# Fitting a minibinder to a DUF1249 protein

The target is a DUF1249 domain-containing protein from sulfur-oxidizing symbionts, or possibly one domain of it: MQASTLDRSLARQLPSGATLGALGRLCEENYALLTSLVPTVSSLSGRFCANPSNYPPLVMLVTREGPYTQRLFMTHLFSGDQDAAPVSIPDAHLVLYHDAQTLEVEHFGKQMILPVDGLYSNPGLHQKWRANLFLNRWLRFCLSHTYMLTDINKEE

The starting binder has 64 residues: MKSERKKKIRKKVKKWMEKYSGSGDKSVKDKIVKFLIEFVLHDDDDDFEEDEDMLEFIESIAKR

The predicted pose of the binder on its target:
């Protein structure tokens, strides 16, 4: 019993380096959750959709960015009941690092992101924490609600 | 204690939904907010401080 649950809770509440360590562990957990949701993700490229009954469809775009890096776009589609065009949210832009086994949120929606520079942005660290926590709960929701991704690129 | 925080979170969510009910997109925004809240409220016991962070984050997403 090297680390207790209490110790980890205290580390999460501290604003200093312990918070950075907690972010790292959260991103590792998100990688595990994503690979549980999409076990073959490392070999995928293209557009995928999951449309369980009674829940908004999940859309995922997977692109290769490097030998160990993939970029994911994930969002849900909501149709307007009154002929409105579909609305997508939260429009997550994610980076999947297979060598580090981490999944990170780059941004939500249309956003120009400052260079990754963790040392300069305590506000950025808290914002990254919140974004990746949202992703954690989102992935857990998808796993619990039978979101099964299927390839939609085969239309041709 | 956990029950009180869940009530506070649900009250904040309800206030949020009322804020958007005055817009022309009431049904769409309501669906989105209700859906995102399930990420927060489906679980129970553990880190309620994370739920407040999640509500703030959902609010920031909805404002954008």
């Amino acid at each position: 019993m090297q680390a207790s649950t209490l110790d980890r809770s205290l580390a999460r509440q501290l604003p200093s380096g312990a918070t950075l360590g907690a972010l790292g562990r959260l991103c590792e957990e998100n990688y595990a959750l994503l690979t549980s949701l999409v076990p073959t993700v490392s070999s995928l490229s293209g557009r995928f959709c999951a449309n369980p009954s009674n829940y908004p469809p999940l859309v995922m775009l997977v692109t290769r960015e490097g030998p160990y890096t993939q970029r994911l776009f994930m969002t849900h589609l909501f149709s307007g009941d009154q002929d409105a065009a579909p609305v997508s949210i939260p429009d997550a832009h994610l980076v999947l690092y297979h060598d580090a086994q981490t999944l990170e949120v780059e941004h939500f929606g249309k956003q120009m992101i400052l260079p990754v520079d963790g040392l300069y942005s305590n506000p950025g660290l808290h914002q990254k924490w919140r974004a990746n926590l949202f992703l954690n709960r989102w992935l857990r929701f998808c796993l619990s609600h039978t979101y099964m991704l299927t390839d939609i690129n085969k239309e041709e | 204690m956990k029950s009180e925080r869940k009530k506070k979170i649900r009250k904040k969510v309800k206030k949020w939904m009322e804020k958007y009910s005055g817009s022309g997109d009431k049904s769409v925004k309501d669906k989105i907010v209700k859906f995102l809240i399930e990420f927060v409220l489906h679980d129970d016991d553990d880190d309620f401080e994370e739920d407040e962070d999640m509500l703030e984050f959902i609010e920031s997403i909805a404002k954008r």

The site is a hydrophobic surface made of target strand residues Phe78, Val87, Ile89 and Phe108 and helical residues Leu133, Phe134, Trp138 and Phe141. The target's Asp81, Arg130 and Arg137 add charge, and the binder meets this surface with its second and third helices.

All structures and binding outcomes here are predictions, untested by experiment. Each design makes several swaps in the template, the best binder so far, and is ranked against it. Swaps are always in the binder.

## The hydrophobic faces of helices 2 and 3

What happens with Ser27Ala, Glu49Leu and Phe57His? The design ranks worse, and no reliable pose emerges. Binder residues Ser27 and Glu49 have no lasting target contact, whereas Phe57, on helix 3, rests against the target's Phe108, Arg130, Ala131 and Phe134. A polar histidine in that largely nonpolar pocket is the likeliest problem.

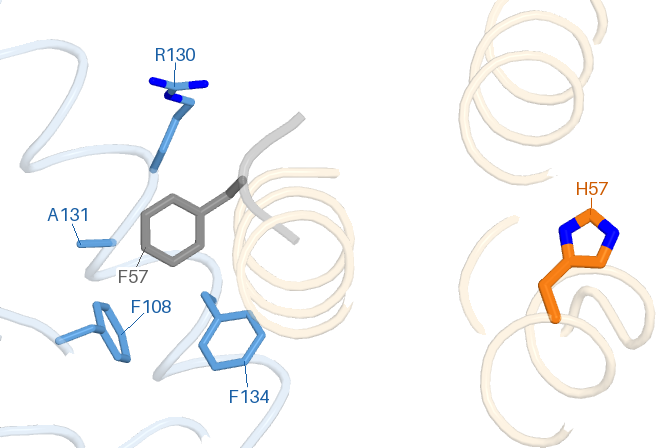
Phe57His is laid onto the template's pose, with the old side chain gray, the new one orange, and target Phe108, Arg130, Ala131 and Phe134 blue. Each close-up shows one of several predicted models, with close polar atoms joined by dashes; some don't hold up in repeat predictions, and the text doesn't count them.

How do Phe39Trp and Phe57Val fare? They rank lower, with the binder's placement uncertain. Its original Phe39, on helix 2, meets target Phe134, Trp138 and Phe141. Tryptophan may be too large there, or valine too short at 57, but the effects cannot be separated.

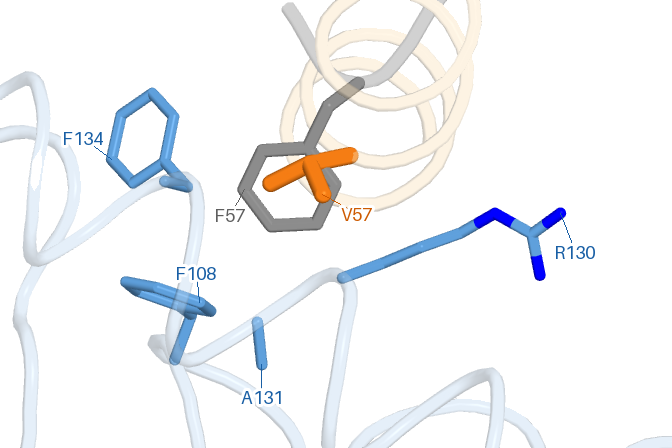
Phe57Val appears beside target Phe108, Arg130, Ala131 and Phe134.

What about Ile32Asn, Leu36Phe and Asp51Glu? Together they are predicted to weaken binding, and the binder finds no convincing position. In the template, Ile32 covers target Phe78, Val87 and Ile89, Leu36 grazes target Phe134, and Asp51 forms a salt bridge with target Arg137. Burying asparagine's amide against nonpolar strand residues is a plausible cost.

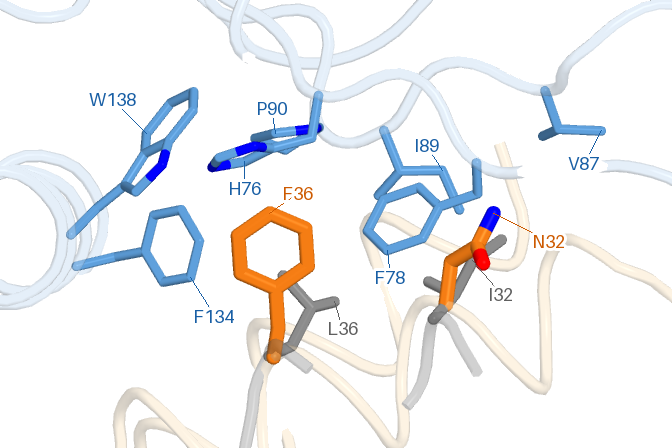
Ile32Asn and Leu36Phe are shown with target Phe78, Val87, Ile89 and Phe134.

Where do Lys31Ala and Ile32Pro leave the design? It ranks worse and has no dependable pose. Alanine cannot keep Lys31's salt bridge to target Asp81. Proline removes isoleucine's branched side chain and, lacking a backbone NH, probably distorts helix 2.

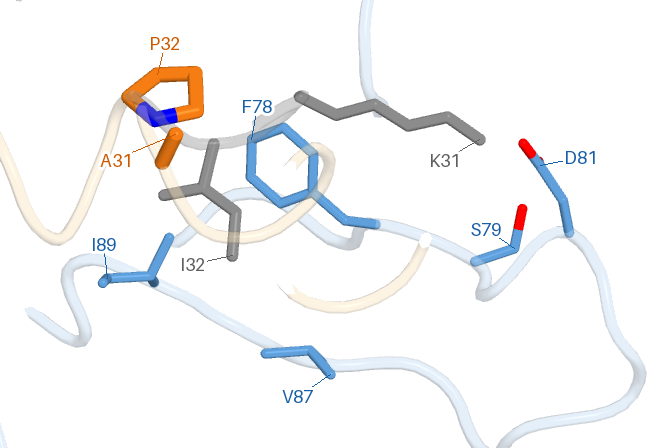
Ile32Pro and Lys31Ala are overlaid on the template's pose near target Phe78, Asp81, Val87 and Ile89.

What follows from Val28Ser and Leu36Ala? The ranking is lower, and the docking is unresolved. Both swaps remove nonpolar bulk, from Val28 against target Val87 and from Leu36 near target Phe134. They may leave the interface, or the binder's own core, underfilled.

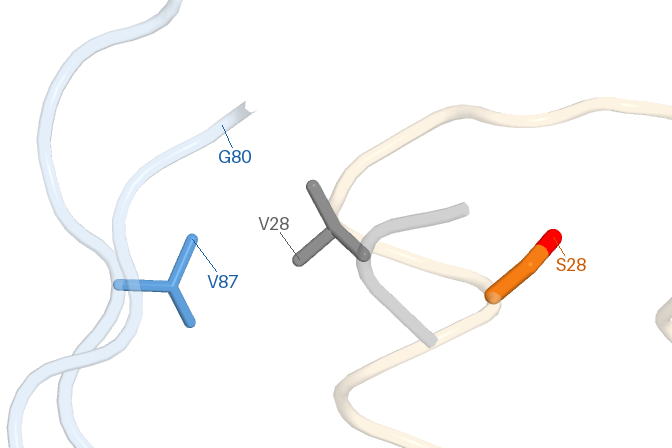
Val28Ser is overlaid on the template's pose beside target Gly80 and Val87.

How does the pair Ser27Lys and Phe39Ile compare? It ranks far better and becomes the template. Position 27, previously without a steady partner, now forms a salt bridge with target Asp81. Ile39 keeps phenylalanine's contacts with target Phe134, Trp138 and Phe141 and adds Arg137.

The pose also shifts. Binder Val28, Lys31 and His42 reach target Ser79, Phe78 and Arg140, respectively, while binder Phe35 leaves target Pro56. A smaller side chain at 39 may let the helix settle more snugly, though the new charge pair could matter as much.

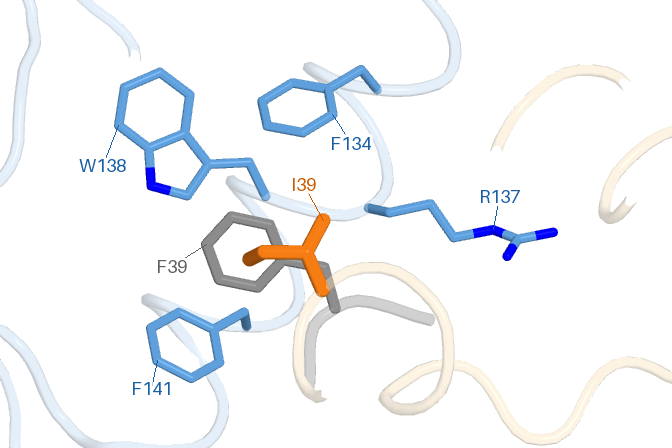
Phe39Ile is shown among target Phe134, Arg137, Trp138 and Phe141.

What do His42Ala and Phe57Met do? They rank higher, and both carry forward. His42 lies against target Arg140 and Phe141, hydrogen bonding to the Arg140 backbone and to Ser144. Alanine gives up those bonds and touches target Arg137 and Phe141. Met57 retains the ring's partners, target Phe108, Arg130, Ala131 and Phe134. Being long, flexible and nonpolar, methionine may fill this pocket as histidine and valine cannot, although its share of the gain is unknown.

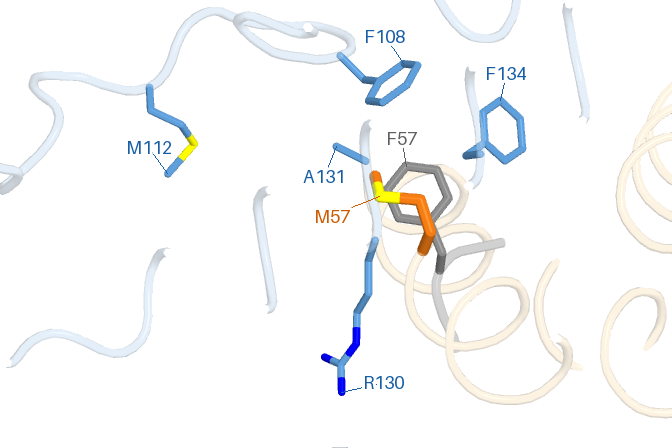
Phe57Met is drawn with target Phe108, Met112, Arg130, Ala131 and Phe134.

What is the effect of Ile39Tyr with Glu52Gln? The design ranks far worse and cannot be placed reliably. Binder Glu52 has no steady target partner, so suspicion falls on position 39. Taken with the phenylalanine and tryptophan results, this suggests that the space beside target Phe134, Trp138 and Phe141 suits a compact aliphatic group more than a ring.

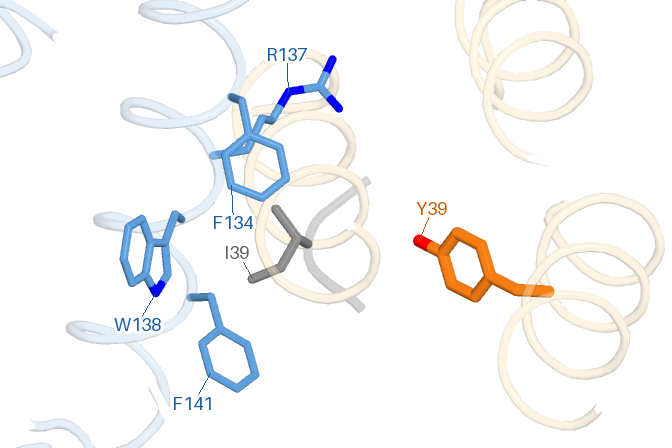
Ile39Tyr is overlaid on the template's pose among target Phe134, Arg137, Trp138 and Phe141.

## Helix 3 and the neighboring loops

How do Asp43Asn, Glu56Tyr and Ile61Gln rank? They come out about level, and the template stays. In a binder loop, Asn43 still touches target Arg137 but loses aspartate's salt bridges to Arg137 and Arg140. Tyr56 lies against target Arg130 as glutamate does, and Gln61 trades target Pro90 and Phe134 for Phe108. Binder Leu36 also leaves target Phe134, and binder Arg64 loses its hydrogen bond to the target's Phe108 backbone. These contacts may be dispensable, or the changes may offset one another.

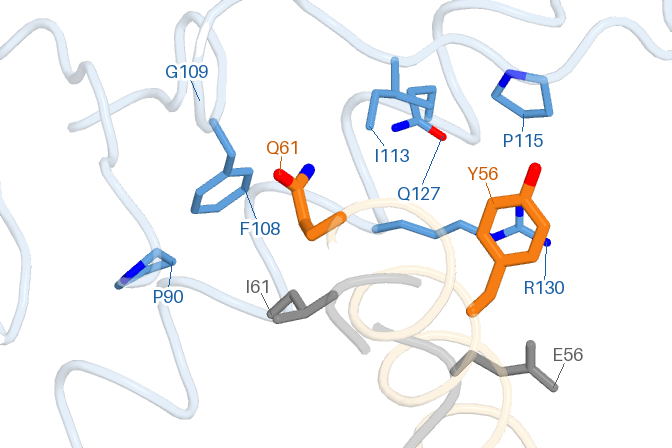
Ile61Gln and Glu56Tyr appear with target Pro90, Phe108, Gln127 and Arg130.

What comes of Lys12Glu, Asp25Arg and Glu59Gln? They are predicted to weaken binding. Binder positions 12, on helix 1, and 59, on helix 3, have no steady target contact before or after. In the loop, Arg25 rests on target Gln82, where aspartate only brushes Gly80, Asp81 and Gln82. Binder Arg64 again loses its hydrogen bond, but the previous design tolerates that, so the contacts do not explain this result.

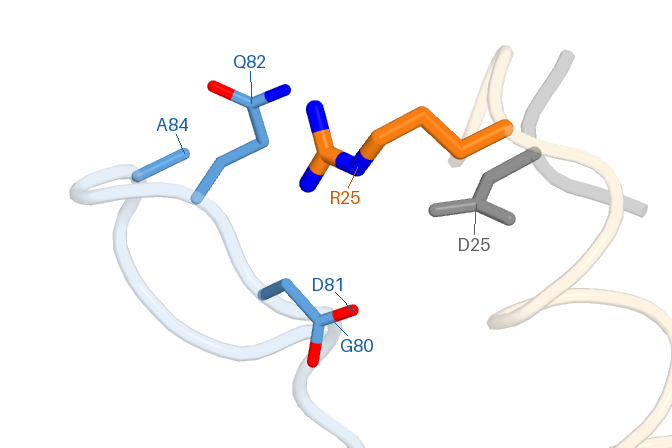
Asp25Arg is shown near target Gly80, Asp81, Gln82 and Ala84.

Where do Leu36Phe, Met54Leu and Ile58Val land? They rank better and give the new template. Phe36 keeps target Phe134 and also reaches Ile89. On helix 3, Leu54 preserves the contacts with target Leu133, Phe134 and Arg137, and Val58 stays on Phe134. Binder Val28, Ile32 and Ile61 pick up target Phe78, Val87 and Ile89, respectively. Binder Arg5 is no longer near the like charge of target Arg137, although Ala42 loses target Phe141.

One larger and two trimmer side chains may fit well as a set. Leu36Phe also appears in the lower-ranked design with Ile32Asn, which suggests that its companions or surroundings are responsible there.

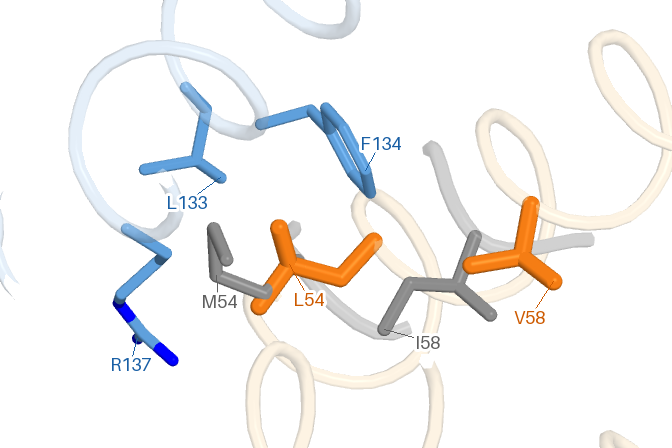
Met54Leu and Ile58Val are drawn against target Leu133, Phe134 and Arg137.

## The charged rim and the target's strands

What results from Gly22Ile, Asp46Val and Glu56Asp? The design ranks far lower and adopts a different pose. Loop residue Val46 replaces a salt bridge to target Arg137 with a backbone hydrogen bond, and the shorter Asp56 loses both packing and charge pairing with target Arg130. Those charge pairs may help orient the binder. Position 22 has no steady target contact either way, but replacing its glycine could strain a loop.

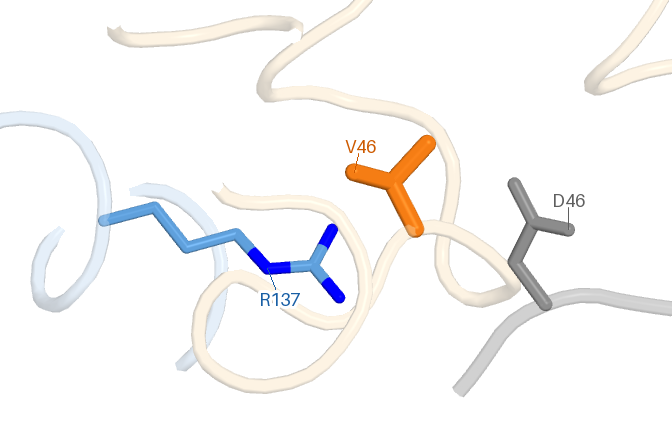
Asp46Val appears beside target Arg137, with the old binder laid onto the new pose.

How does the binder respond to Ile32Phe and Glu56Asn? Predicted binding is much weaker, and the pose shifts. Phe32 keeps target Phe78 and Ile89 but loses Val87. Binder Phe36 gains target His76 and Pro90, yet Val28 leaves target Phe78 and Ser79, and Phe35 leaves target Trp138. The new ring may push helix 2 out of its seat. Asn56 still touches target Arg130 but has no salt bridge, which could add to the cost.

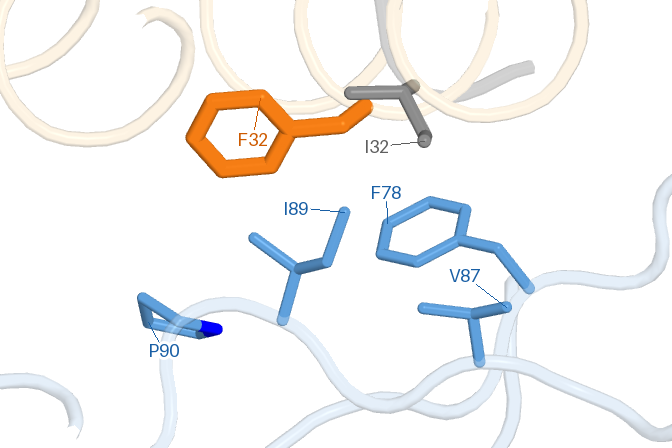
Ile32Phe is shown with target Phe78, Val87, Ile89 and Pro90.

What about Asp43Tyr, Asp53Glu and Arg64Lys? This design ranks far worse, with no trustworthy pose. In the template, loop residue Asp43 now only skims target Arg137, as Arg64 does target Phe108 and Lys110. Asp53, on helix 3, is more engaged, hydrogen bonding to target His126 and Trp129 and resting on Arg130. Glutamate's extra carbon may spoil that geometry, though the bulky Tyr43 could also interfere.

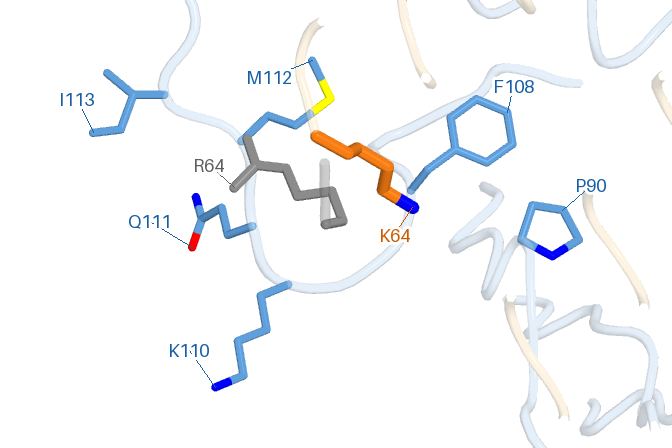
Arg64Lys is overlaid on the template's pose near target Pro90, Phe108 and Lys110.

How do Lys31Leu and Asp44Pro compare with the template? They rank far lower. Lys31 lies along target Phe78 and hydrogen bonds to the Ser79 backbone, whereas leucine has no side-chain donor and only grazes them. Binder Val28 also loses target Phe78, and Asp53 loses its bond to target Trp129. Position 44 has no steady target contact in either form, but proline may reshape its loop.

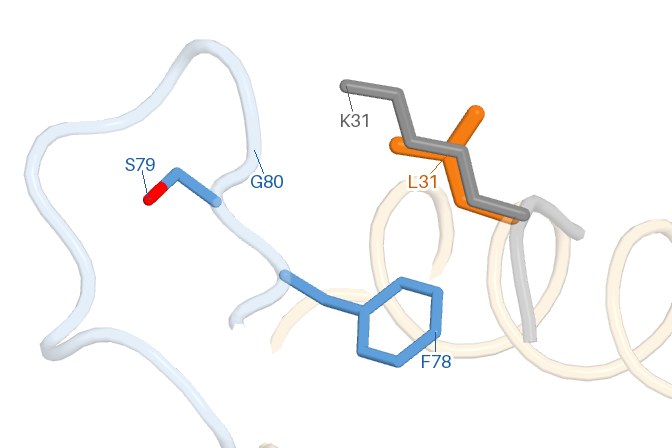
Lys31Leu is drawn beside target Phe78, Ser79 and Gly80.

What happens with Ile32Tyr, Asp46Glu and Glu50Gln? They are predicted to weaken binding greatly. Like phenylalanine, Tyr32 keeps target Phe78 and Ile89 but loses Val87. Again Val28 leaves target Phe78 and Ser79, and Phe35 leaves target Trp138, which strengthens the case against a ring at 32. New contacts from Phe35 to target Tyr55 and Pro56, and from Phe36 to target Pro90, do not compensate. Weaker pairing with target Arg137 may contribute too, since Glu46 disengages and Gln50, still on target Leu133, offers a hydrogen bond in place of a salt bridge.

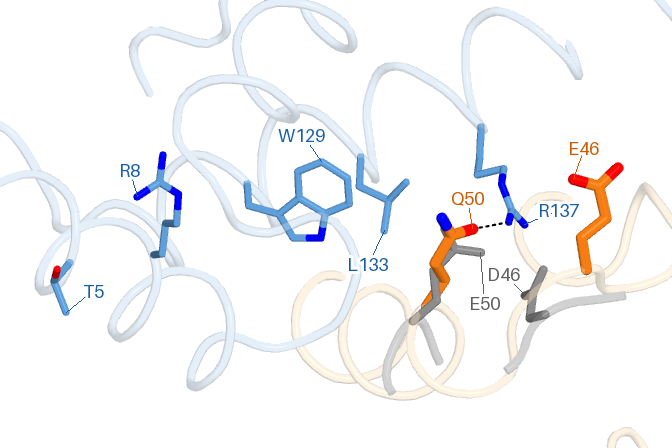
Glu50Gln and Asp46Glu appear with target Arg8, Trp129, Leu133 and Arg137.

## The whole interface

The best design ranks far above the start and has a confidently predicted interface. It carries Ser27Lys, Leu36Phe, Phe39Ile, His42Ala, Met54Leu, Phe57Met and Ile58Val.

Its sequence is: MKSERKKKIRKKVKKWMEKYSGSGDKKVKDKIVKFFIEIVLADDDDDFEEDEDLLEMVESIAKR

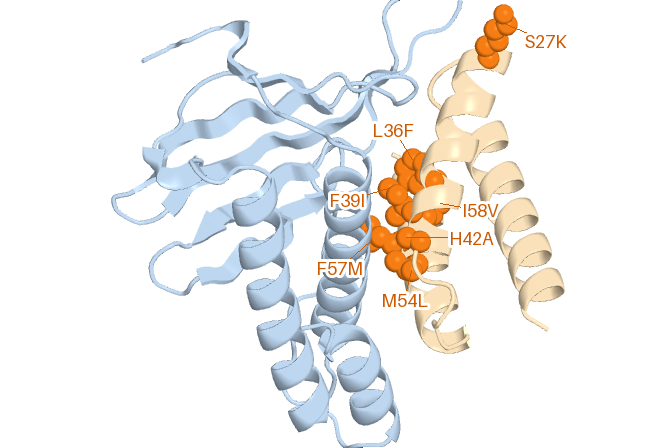
The final complex shows the target in pale blue and the binder in pale orange, with side chains that differ from the start as orange spheres.

No swap is tested alone, so preferences at single positions are inferences. The predictions favor a closely fitted hydrophobic face across two binder helices. On helix 2, branched Val28 and Ile32 cover the target's strands, aromatic Phe35 and Phe36 span strand and helix, and compact Ile39 sits among the target's aromatic rings. On helix 3, nonpolar Leu54, Met57, Val58 and the seemingly more tolerant Ile61 gather around target Phe134.

At the rim, the predictions favor lysines at binder positions 27 and 31, facing target Asp81 and the Ser79 backbone. They also favor acidic Asp46, Glu50 and Glu56 facing target Arg137 and Arg130, and a short Asp53 bonding to target His126 and Trp129.

They disfavor rings at binder positions 32 and 39, a polar residue or proline at 32, histidine or valine at 57, and sets of swaps that strip away Lys31 or the salt bridges from 46, 50 and 56. On this target, the size and shape of a hydrophobic side chain appear to count for more than added bulk.